# Shaping a nanobody against a Bacteroidia galectin

The target, a galectin from Bacteroidia (possibly a single domain): MVLSFNQNFPEKIINGTKIHTIHQDTTGRWKAGMKIQFATGARTEAYNQFHEAECTGVQDIEIRYTDMRGAVEIYIDGKHLGTWHRFMPPRSVNVADVLRLAVNDGFEGVTEFLNWFQRDFKGKVIHWTDVRY

The starting nanobody, numbered sequentially along its chain: EVQLQESGGGLVQAGGSLRLSCAASGSGIRIKMMGWYRQAPGKQREVVAVITAAGSIYYVDSVKGRFTISRDNAKNTVYLQMNSLKPEDTAVYYCNVYVLGSNPTDEWGKGTLVTVSS

Computed backbone of the complex, before any changes:
Amino acid sequence: MVLSFNQNFPEKIINGTKIHTIHQDTTGRWKAGMKIQFATGARTEAYNQFHEAECTGVQDIEIRYTDMRGAVEIYIDGKHLGTWHRFMPPRSVNVADVLRLAVNDGFEGVTEFLNWFQRDFKGKVIHWTDVRY
Amino acid sequence: EVQLQESGGGLVQAGGSLRLSCAASGSGIRIKMMGWYRQAPGKQREVVAVITAAGSIYYVDSVKGRFTISRDNAKNTVYLQMNSLKPEDTAVYYCNVYVLGSNPTDEWGKGTLVTVSS
């Protein structure tokens, strides 16, 4: 099954900087054991498969923007992973785990991650390593 | 394999300063994050400060304004400058390095004791 990526991610996937992806997967199509075809330009004439792996698992993710001082709450499989405060020095919980999520998804840190996920989000973490949250 | 060499711990009076350093060595290592954790007697290990490869920094609230984390990417070395030390900063300080690989791994130093006397 195909995962389509922005041109920023192929090198990061190939070199191991990005080890999972966060996708809406509204119908729940991704499961452990499925083949992943990593591509750019999906559904276009510029389609290019650049890598292959096996899905090793799927975890639910929720990114919840709150009204409280720019706090962003992150849940994995319904469990609170951590809270990041965008505008204030952090009263954050489990910031190290939030940083690990962001850098494992191929971002330089939590700020870049949240610039990508700018709103409430529900979806799946699609894994191709043994890392779990 | 990654090896970590920690230094800079010791005994210091309250209000004093110490600088910790941790050098990571190993063939072809690629580091995602480096940081310092600490464990006081009878307590769980807690994060003190973390710095990513891109320079993003986090501190636990109790050390903000007193501790400064930095890194030298060319030497794969992370530093923790600890100023205005308090007795509650007494702990074993552990270097942590999060290393790229087939599965990213945490590498931990052996720890260095920091004792702050009142």

All structures here are computed, so read every binding effect as a prediction rather than a measurement.

## CDR3 and the target loops

Grafting L100K/N103P onto the starting nanobody improves its predicted grip. Binder Leu100 only rests against target Gly16, whereas Lys100 keeps that contact and adds hydrogen bonds to target Thr17 and the Asn15 backbone. Binder Pro103 gives up the hydrogen bonds from asparagine to target Asp130, but lies against both Asp130 and Val131. Lysine plausibly suits the polar loop, while proline may stiffen CDR3. This candidate becomes the template, the design on which further replacements are made.

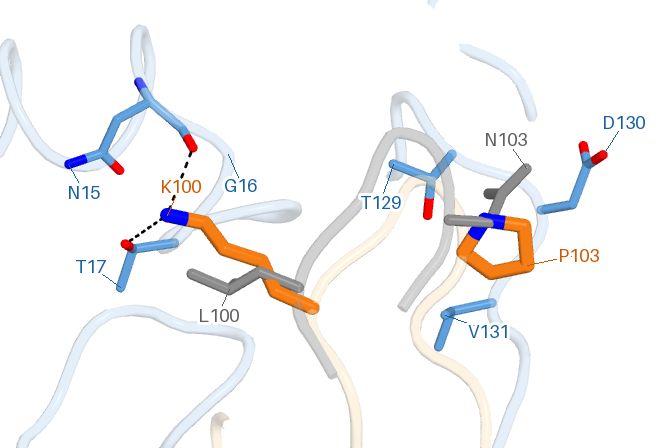
L100K/N103P near target Asn15, Thr17, Asp130 and Val131, with old side chains gray, new ones orange and target residues blue. Each close-up shows one of several predicted models, with close polar atoms joined by dashes; the text follows the consensus of the predictions, so the two can differ.

With K100T/P104M, the nanobody is predicted to bind far more loosely. No reliable pose emerges, so only the old contacts offer clues. Threonine may be too short to make the lysine's hydrogen bonds, and methionine replaces a rigid ring that sits against target Ile19 and Val131.

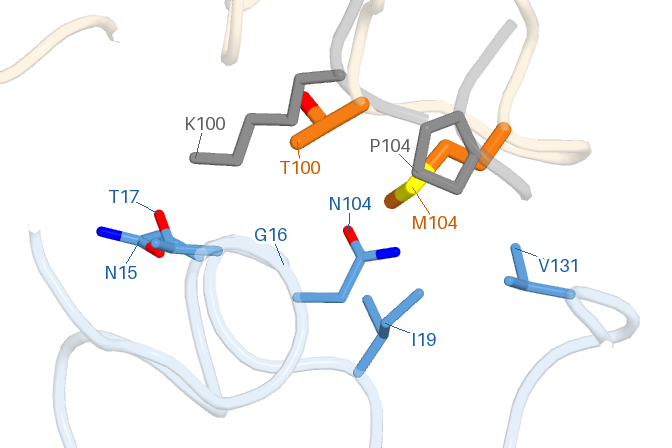
K100T/P104M near target Gly16, Thr17, Ile19 and Val131.

If A54I/K100L/P103N is introduced, binding is expected to weaken greatly, and the pose becomes uncertain. The candidate undoes both CDR3 replacements and enlarges binder Ala54, a CDR2 residue touching target Glu108. Only Ile54 distinguishes it from the starting nanobody, which suggests that bulk there is unwelcome.

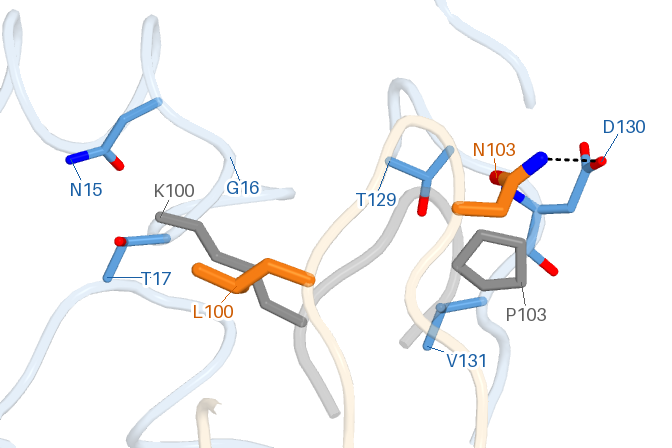
K100L/P103N near target Gly16, Thr17, Asp130 and Val131.

## Around target Arg100 and Asn104

Grafting Y98F/D106G onto the template sharply loosens its predicted grip, leaving no dependable pose. In the template's CDR3, Tyr98 lies against target Arg100 and hydrogen-bonds to target Asn104, while Asp106 forms a salt bridge with the same arginine. Phenylalanine lacks the hydroxyl and glycine lacks the charge, and either loss could matter.

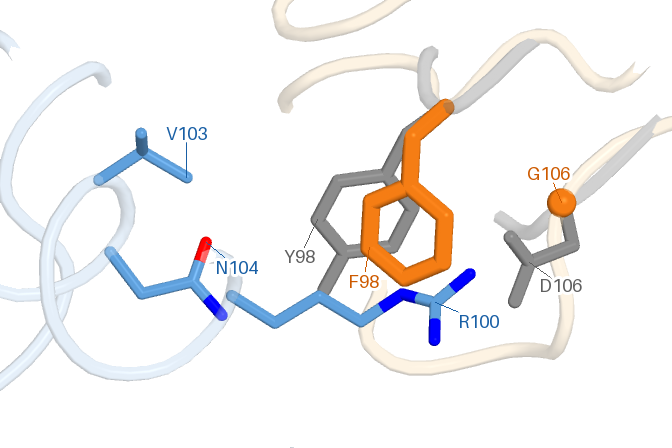
Y98F/D106G laid onto the template's pose, near target Arg100, Val103 and Asn104.

As for K32R/A54V/K100F, the modelled binding is much looser. In CDR1, Arg32 bonds to the target backbone at Gly16, Thr17 and Val103, but loses the lysine's bond to target Asn104. Binder Phe100 touches target Gly16 and Thr17 without hydrogen bonding, and binder Val54 still meets target Glu108. The added backbone bonds apparently cannot offset the other changes.

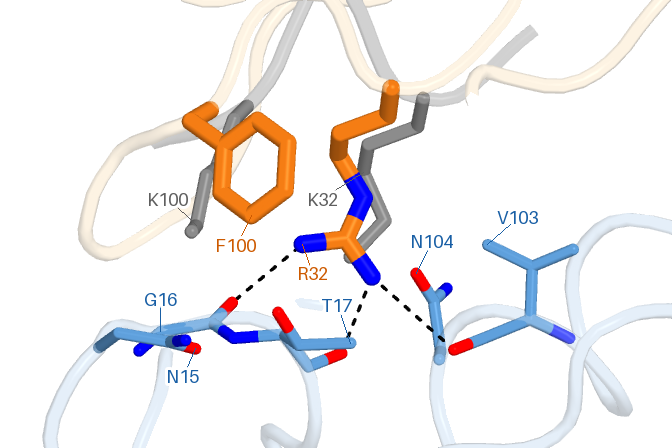
K32R/K100F near target Gly16, Thr17, Val103 and Asn104.

If M33L/Y98E is introduced, predicted binding falls steeply, and the nanobody cannot be placed with confidence. Met33 in CDR1 ordinarily touches target Leu99 and Arg100. Glutamate at binder position 98 might seem a natural partner for that arginine, but it sacrifices the aromatic surface that tyrosine offers.

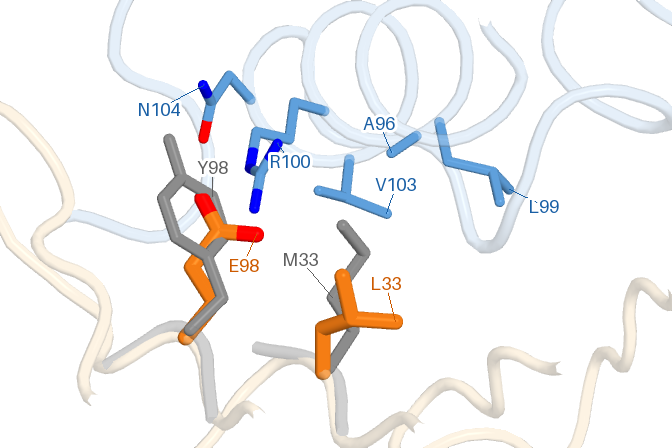
M33L/Y98E laid onto the template's pose, near target Leu99, Arg100 and Asn104.

Adding T52I/N96Y/Y98F greatly loosens the computed grip, again without a trustworthy pose. In the template, Thr52 of CDR2 touches target Val103 and bonds to the Glu108 backbone, while binder Asn96 grazes target Arg100. The candidate removes the hydroxyls at positions 52 and 98, and its new ring at 96 may crowd the arginine.

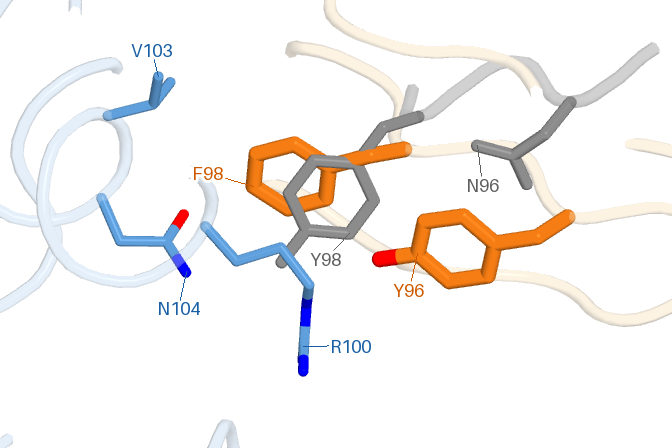
N96Y/Y98F near target Arg100, Val103 and Asn104.

With Y98E/K100L, the nanobody is expected to bind far more loosely. Its placement is unresolved, but it gives up two of the template's attachments: the tyrosine at target Arg100 and Asn104, and the lysine bonded to target Asn15 and Thr17. The template still carries only L100K/N103P.

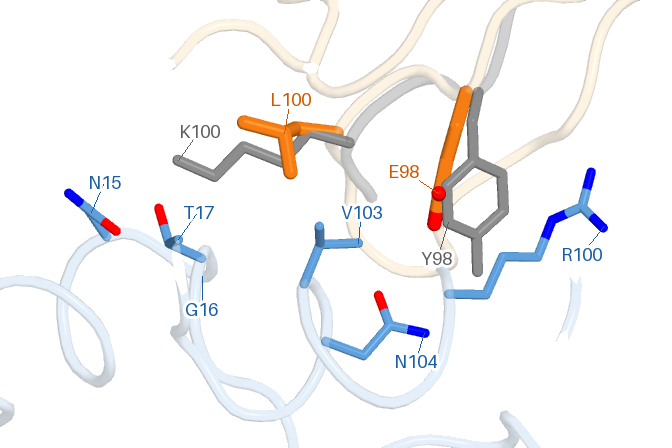
Y98E/K100L laid onto the template's pose, near target Asn15, Thr17, Arg100 and Asn104.

## CDR2 and the surface around target Leu99

If Y58R/Y59D is introduced, binding is predicted to weaken. Binder Arg58 keeps the tyrosine's contacts with target Trp84 and Val95, reaches Pro89 and bonds to Ser92. Binder Asp59 loses a faint contact with target Pro90, and binder Pro103 slips off target Val131. These contacts do not clearly explain the decline, although placing charge beside a nonpolar patch may be costly.

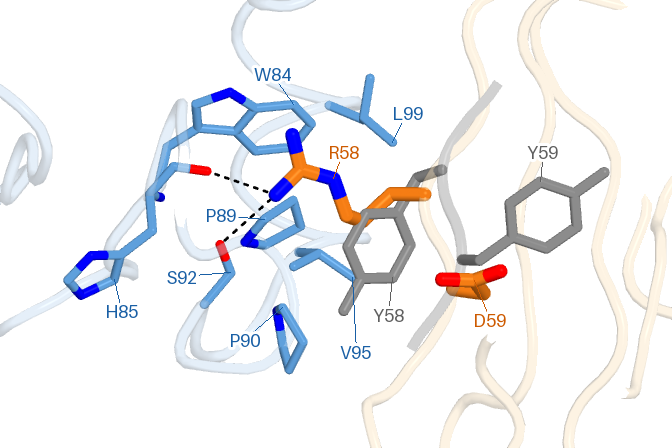
Y58R/Y59D near target Trp84, Pro89, Pro90, Ser92 and Val95.

Grafting M33L/S56Y/Y58I onto the template improves its predicted grip. Where binder Ser56 only bonds to the backbone of target Glu108, Tyr56 spreads across target Leu99, Gly109, Val110 and Thr111, bonding to both the backbone and side chain of Thr111. Binder Ile58 retains target Trp84 and Val95 and adds Ala96 and Leu99. Binder Leu33 keeps target Leu99 but releases Arg100. Fuller coverage of this largely hydrophobic surface is a likely explanation, though the credit cannot be divided. All three replacements enter the template.

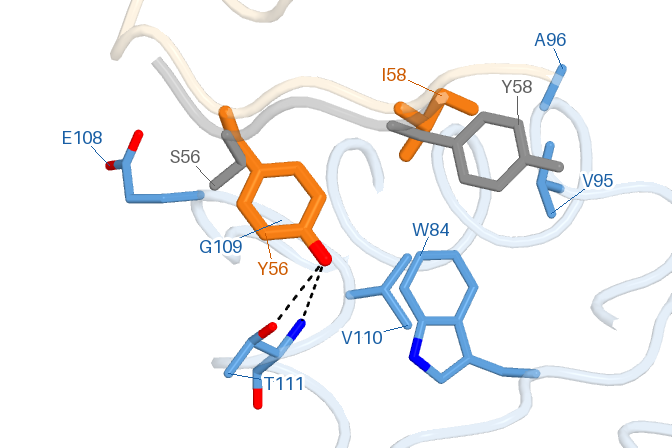
S56Y/Y58I near target Trp84, Val95, Ala96 and Glu108 through Thr111.

## Contacts spanning the CDR loops

As for T52S/Y98L/S102A, the modelled binding is far looser. Binder Leu98 merely brushes target Arg100, Val103 and Asn104, losing the tyrosine's packing and hydrogen bond. Binder Ser52 trades contact with target Leu99 for a bond to the Glu108 backbone, and binder position 102 stays marginal beside target Thr129. Hydrogen bonds from binder Tyr56 to the target's Thr111 backbone and from binder Lys100 to target Thr17 also disappear, suggesting that the disturbance spreads.

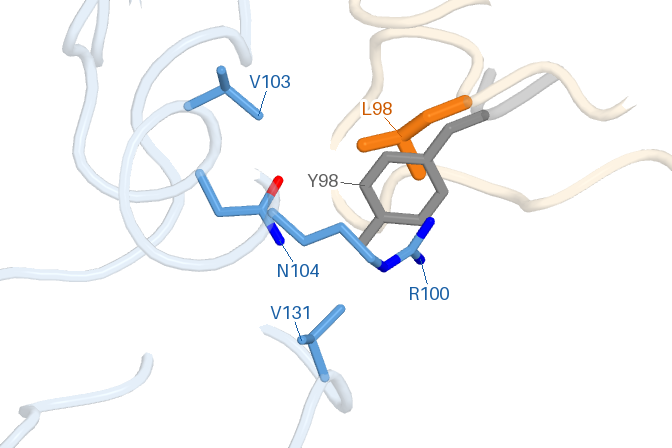
Y98L near target Arg100, Val103, Asn104 and Val131.

If Y98S/P103A is introduced, computed binding weakens greatly, with no convincing pose. Serine has a hydroxyl but probably lacks the reach to engage target Arg100 and Asn104 as tyrosine does. Alanine removes the proline ring that meets target Asp130 and Val131.

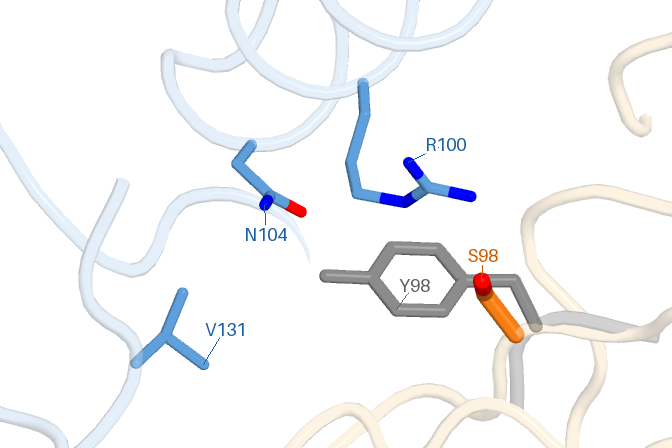
Y98S near target Arg100, Asn104 and Val131.

Adding K32T/V50M/T52L severely loosens the predicted grip, and the new contacts cannot be established. Threonine is probably too short to reproduce the bonds from binder Lys32 to target Asn104 and the Thr17 backbone. Binder Val50 and Thr52 already touch target Leu99, so larger side chains may not fit.

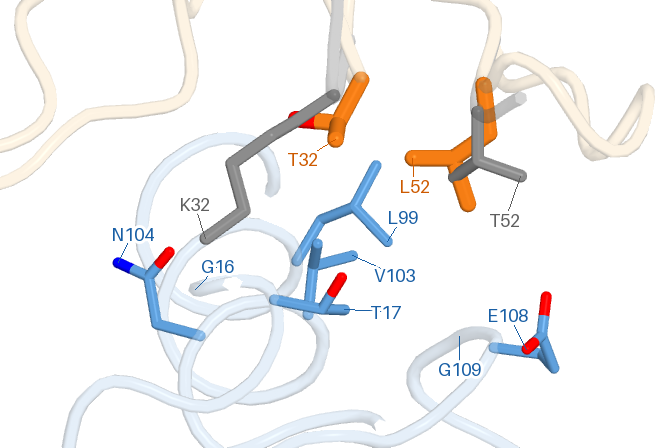
K32T/T52L near target Thr17, Leu99, Val103 and Asn104.

With K100A/P103N, the nanobody is expected to bind more loosely. Binder Ala100 has no lasting contact with the target loop that lysine holds. Binder Asn103 bonds to the backbone of target Asp130 and Arg132, but the pose shifts: binder Ile58 leaves target Val95, and binder Asn96 loses a bond to target Arg100. Local gains can evidently accompany a poorer overall fit.

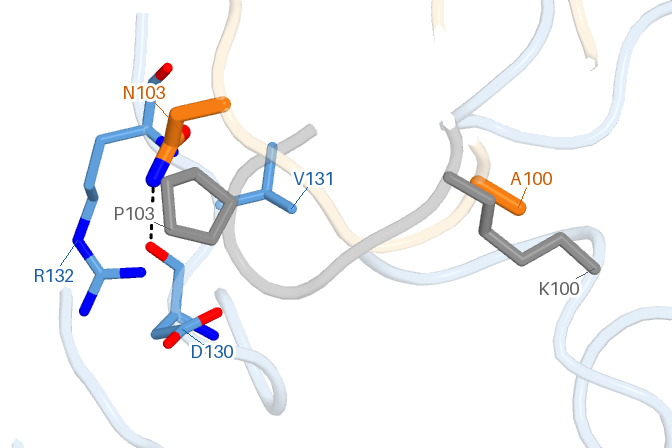
K100A/P103N with the template laid onto the new pose, showing target Asp130, Val131 and Arg132.

## CDR2 and the loop at target Glu108

If T52V/Y56T/K100H is introduced, predicted binding weakens. Binder Val52 keeps target Leu99 and adds Val103, but binder Thr56 exchanges the tyrosine's broad contacts for a bond to the backbone of target Glu108. Binder His100 bonds to the backbone of target Gly16 and touches Thr17, replacing the lysine's bonds. The smaller footprint at position 56 may contribute, and the template stays unchanged.

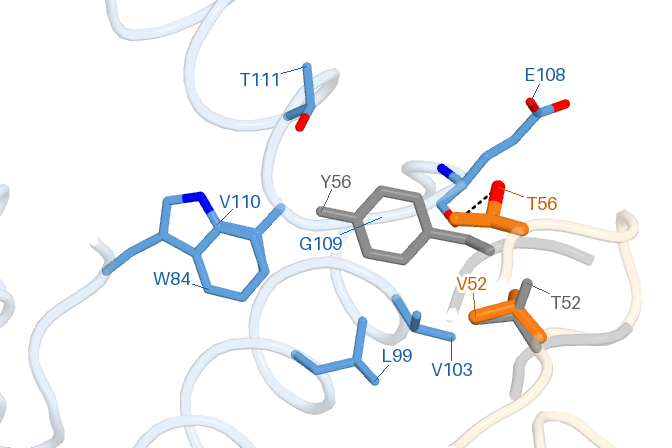
T52V/Y56T near target Leu99, Val103 and Glu108 through Thr111.

Grafting A54G/I57T onto the template improves its computed grip. Binder Gly54 only skims target Glu108, where alanine packs against it, and neither residue at binder position 57 makes steady contact. Nearby, binder Tyr56 gains a hydrogen bond to the backbone of target Val110. The direct contacts do not explain the gain, but the pair may let CDR2 settle more favorably. Both replacements are kept.

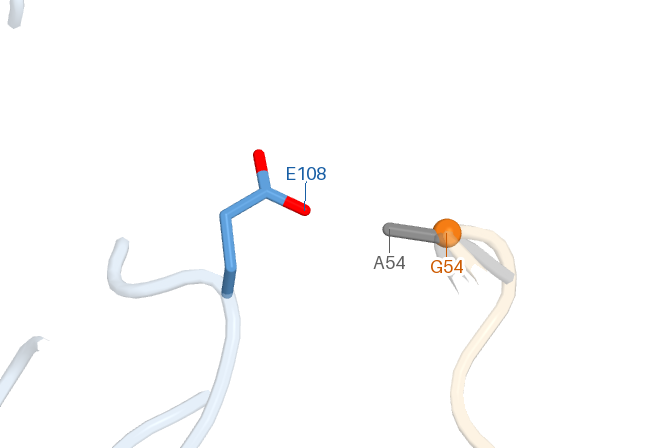
A54G beside target Glu108.

## The whole interface

The best design carries M33L/A54G/S56Y/I57T/Y58I/L100K/N103P. It is predicted to bind far better than the starting nanobody, with a confidently modelled interface.

Its sequence: EVQLQESGGGLVQAGGSLRLSCAASGSGIRIKLMGWYRQAPGKQREVVAVITAGGYTIYVDSVKGRFTISRDNAKNTVYLQMNSLKPEDTAVYYCNVYVKGSPPTDEWGKGTLVTVSS

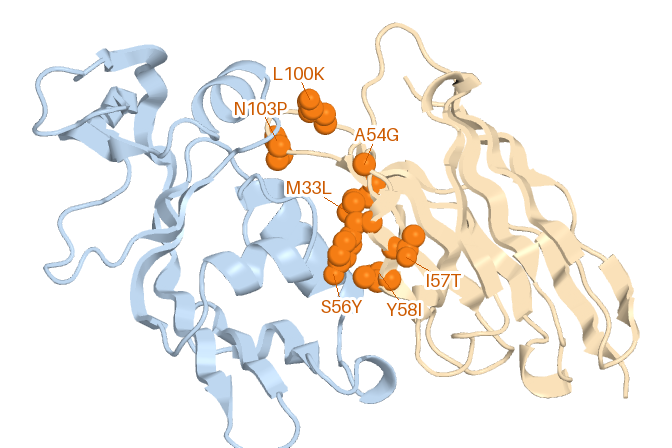
The final complex, with the target pale blue, the binder pale orange and side chains that differ from the start as orange spheres.

The predictions favor a binder that covers target Leu99 and its neighbors with compact side chains: Leu33, Val50, Thr52 and Ile58. Beside them, binder position 56 suits an aromatic ring that can also hydrogen-bond, with Gly54 and Thr57 nearby.

Around target Arg100 and Asn104, they favor polar partners on the binder: long Lys32, hydrogen-bonding Asn96, aromatic Tyr98 and acidic Asp106. At the target loops, they favor a long hydrogen-bond donor at binder position 100 and prolines at 103 and 104.

They argue against bulk at binder positions 50, 52 and 54, charges at 58 and 59, and shortening Lys32 or Lys100. Most consistently, every candidate that replaces Tyr98 is predicted to bind far worse. Because the replacements come in groups, these preferences for individual positions remain inferences.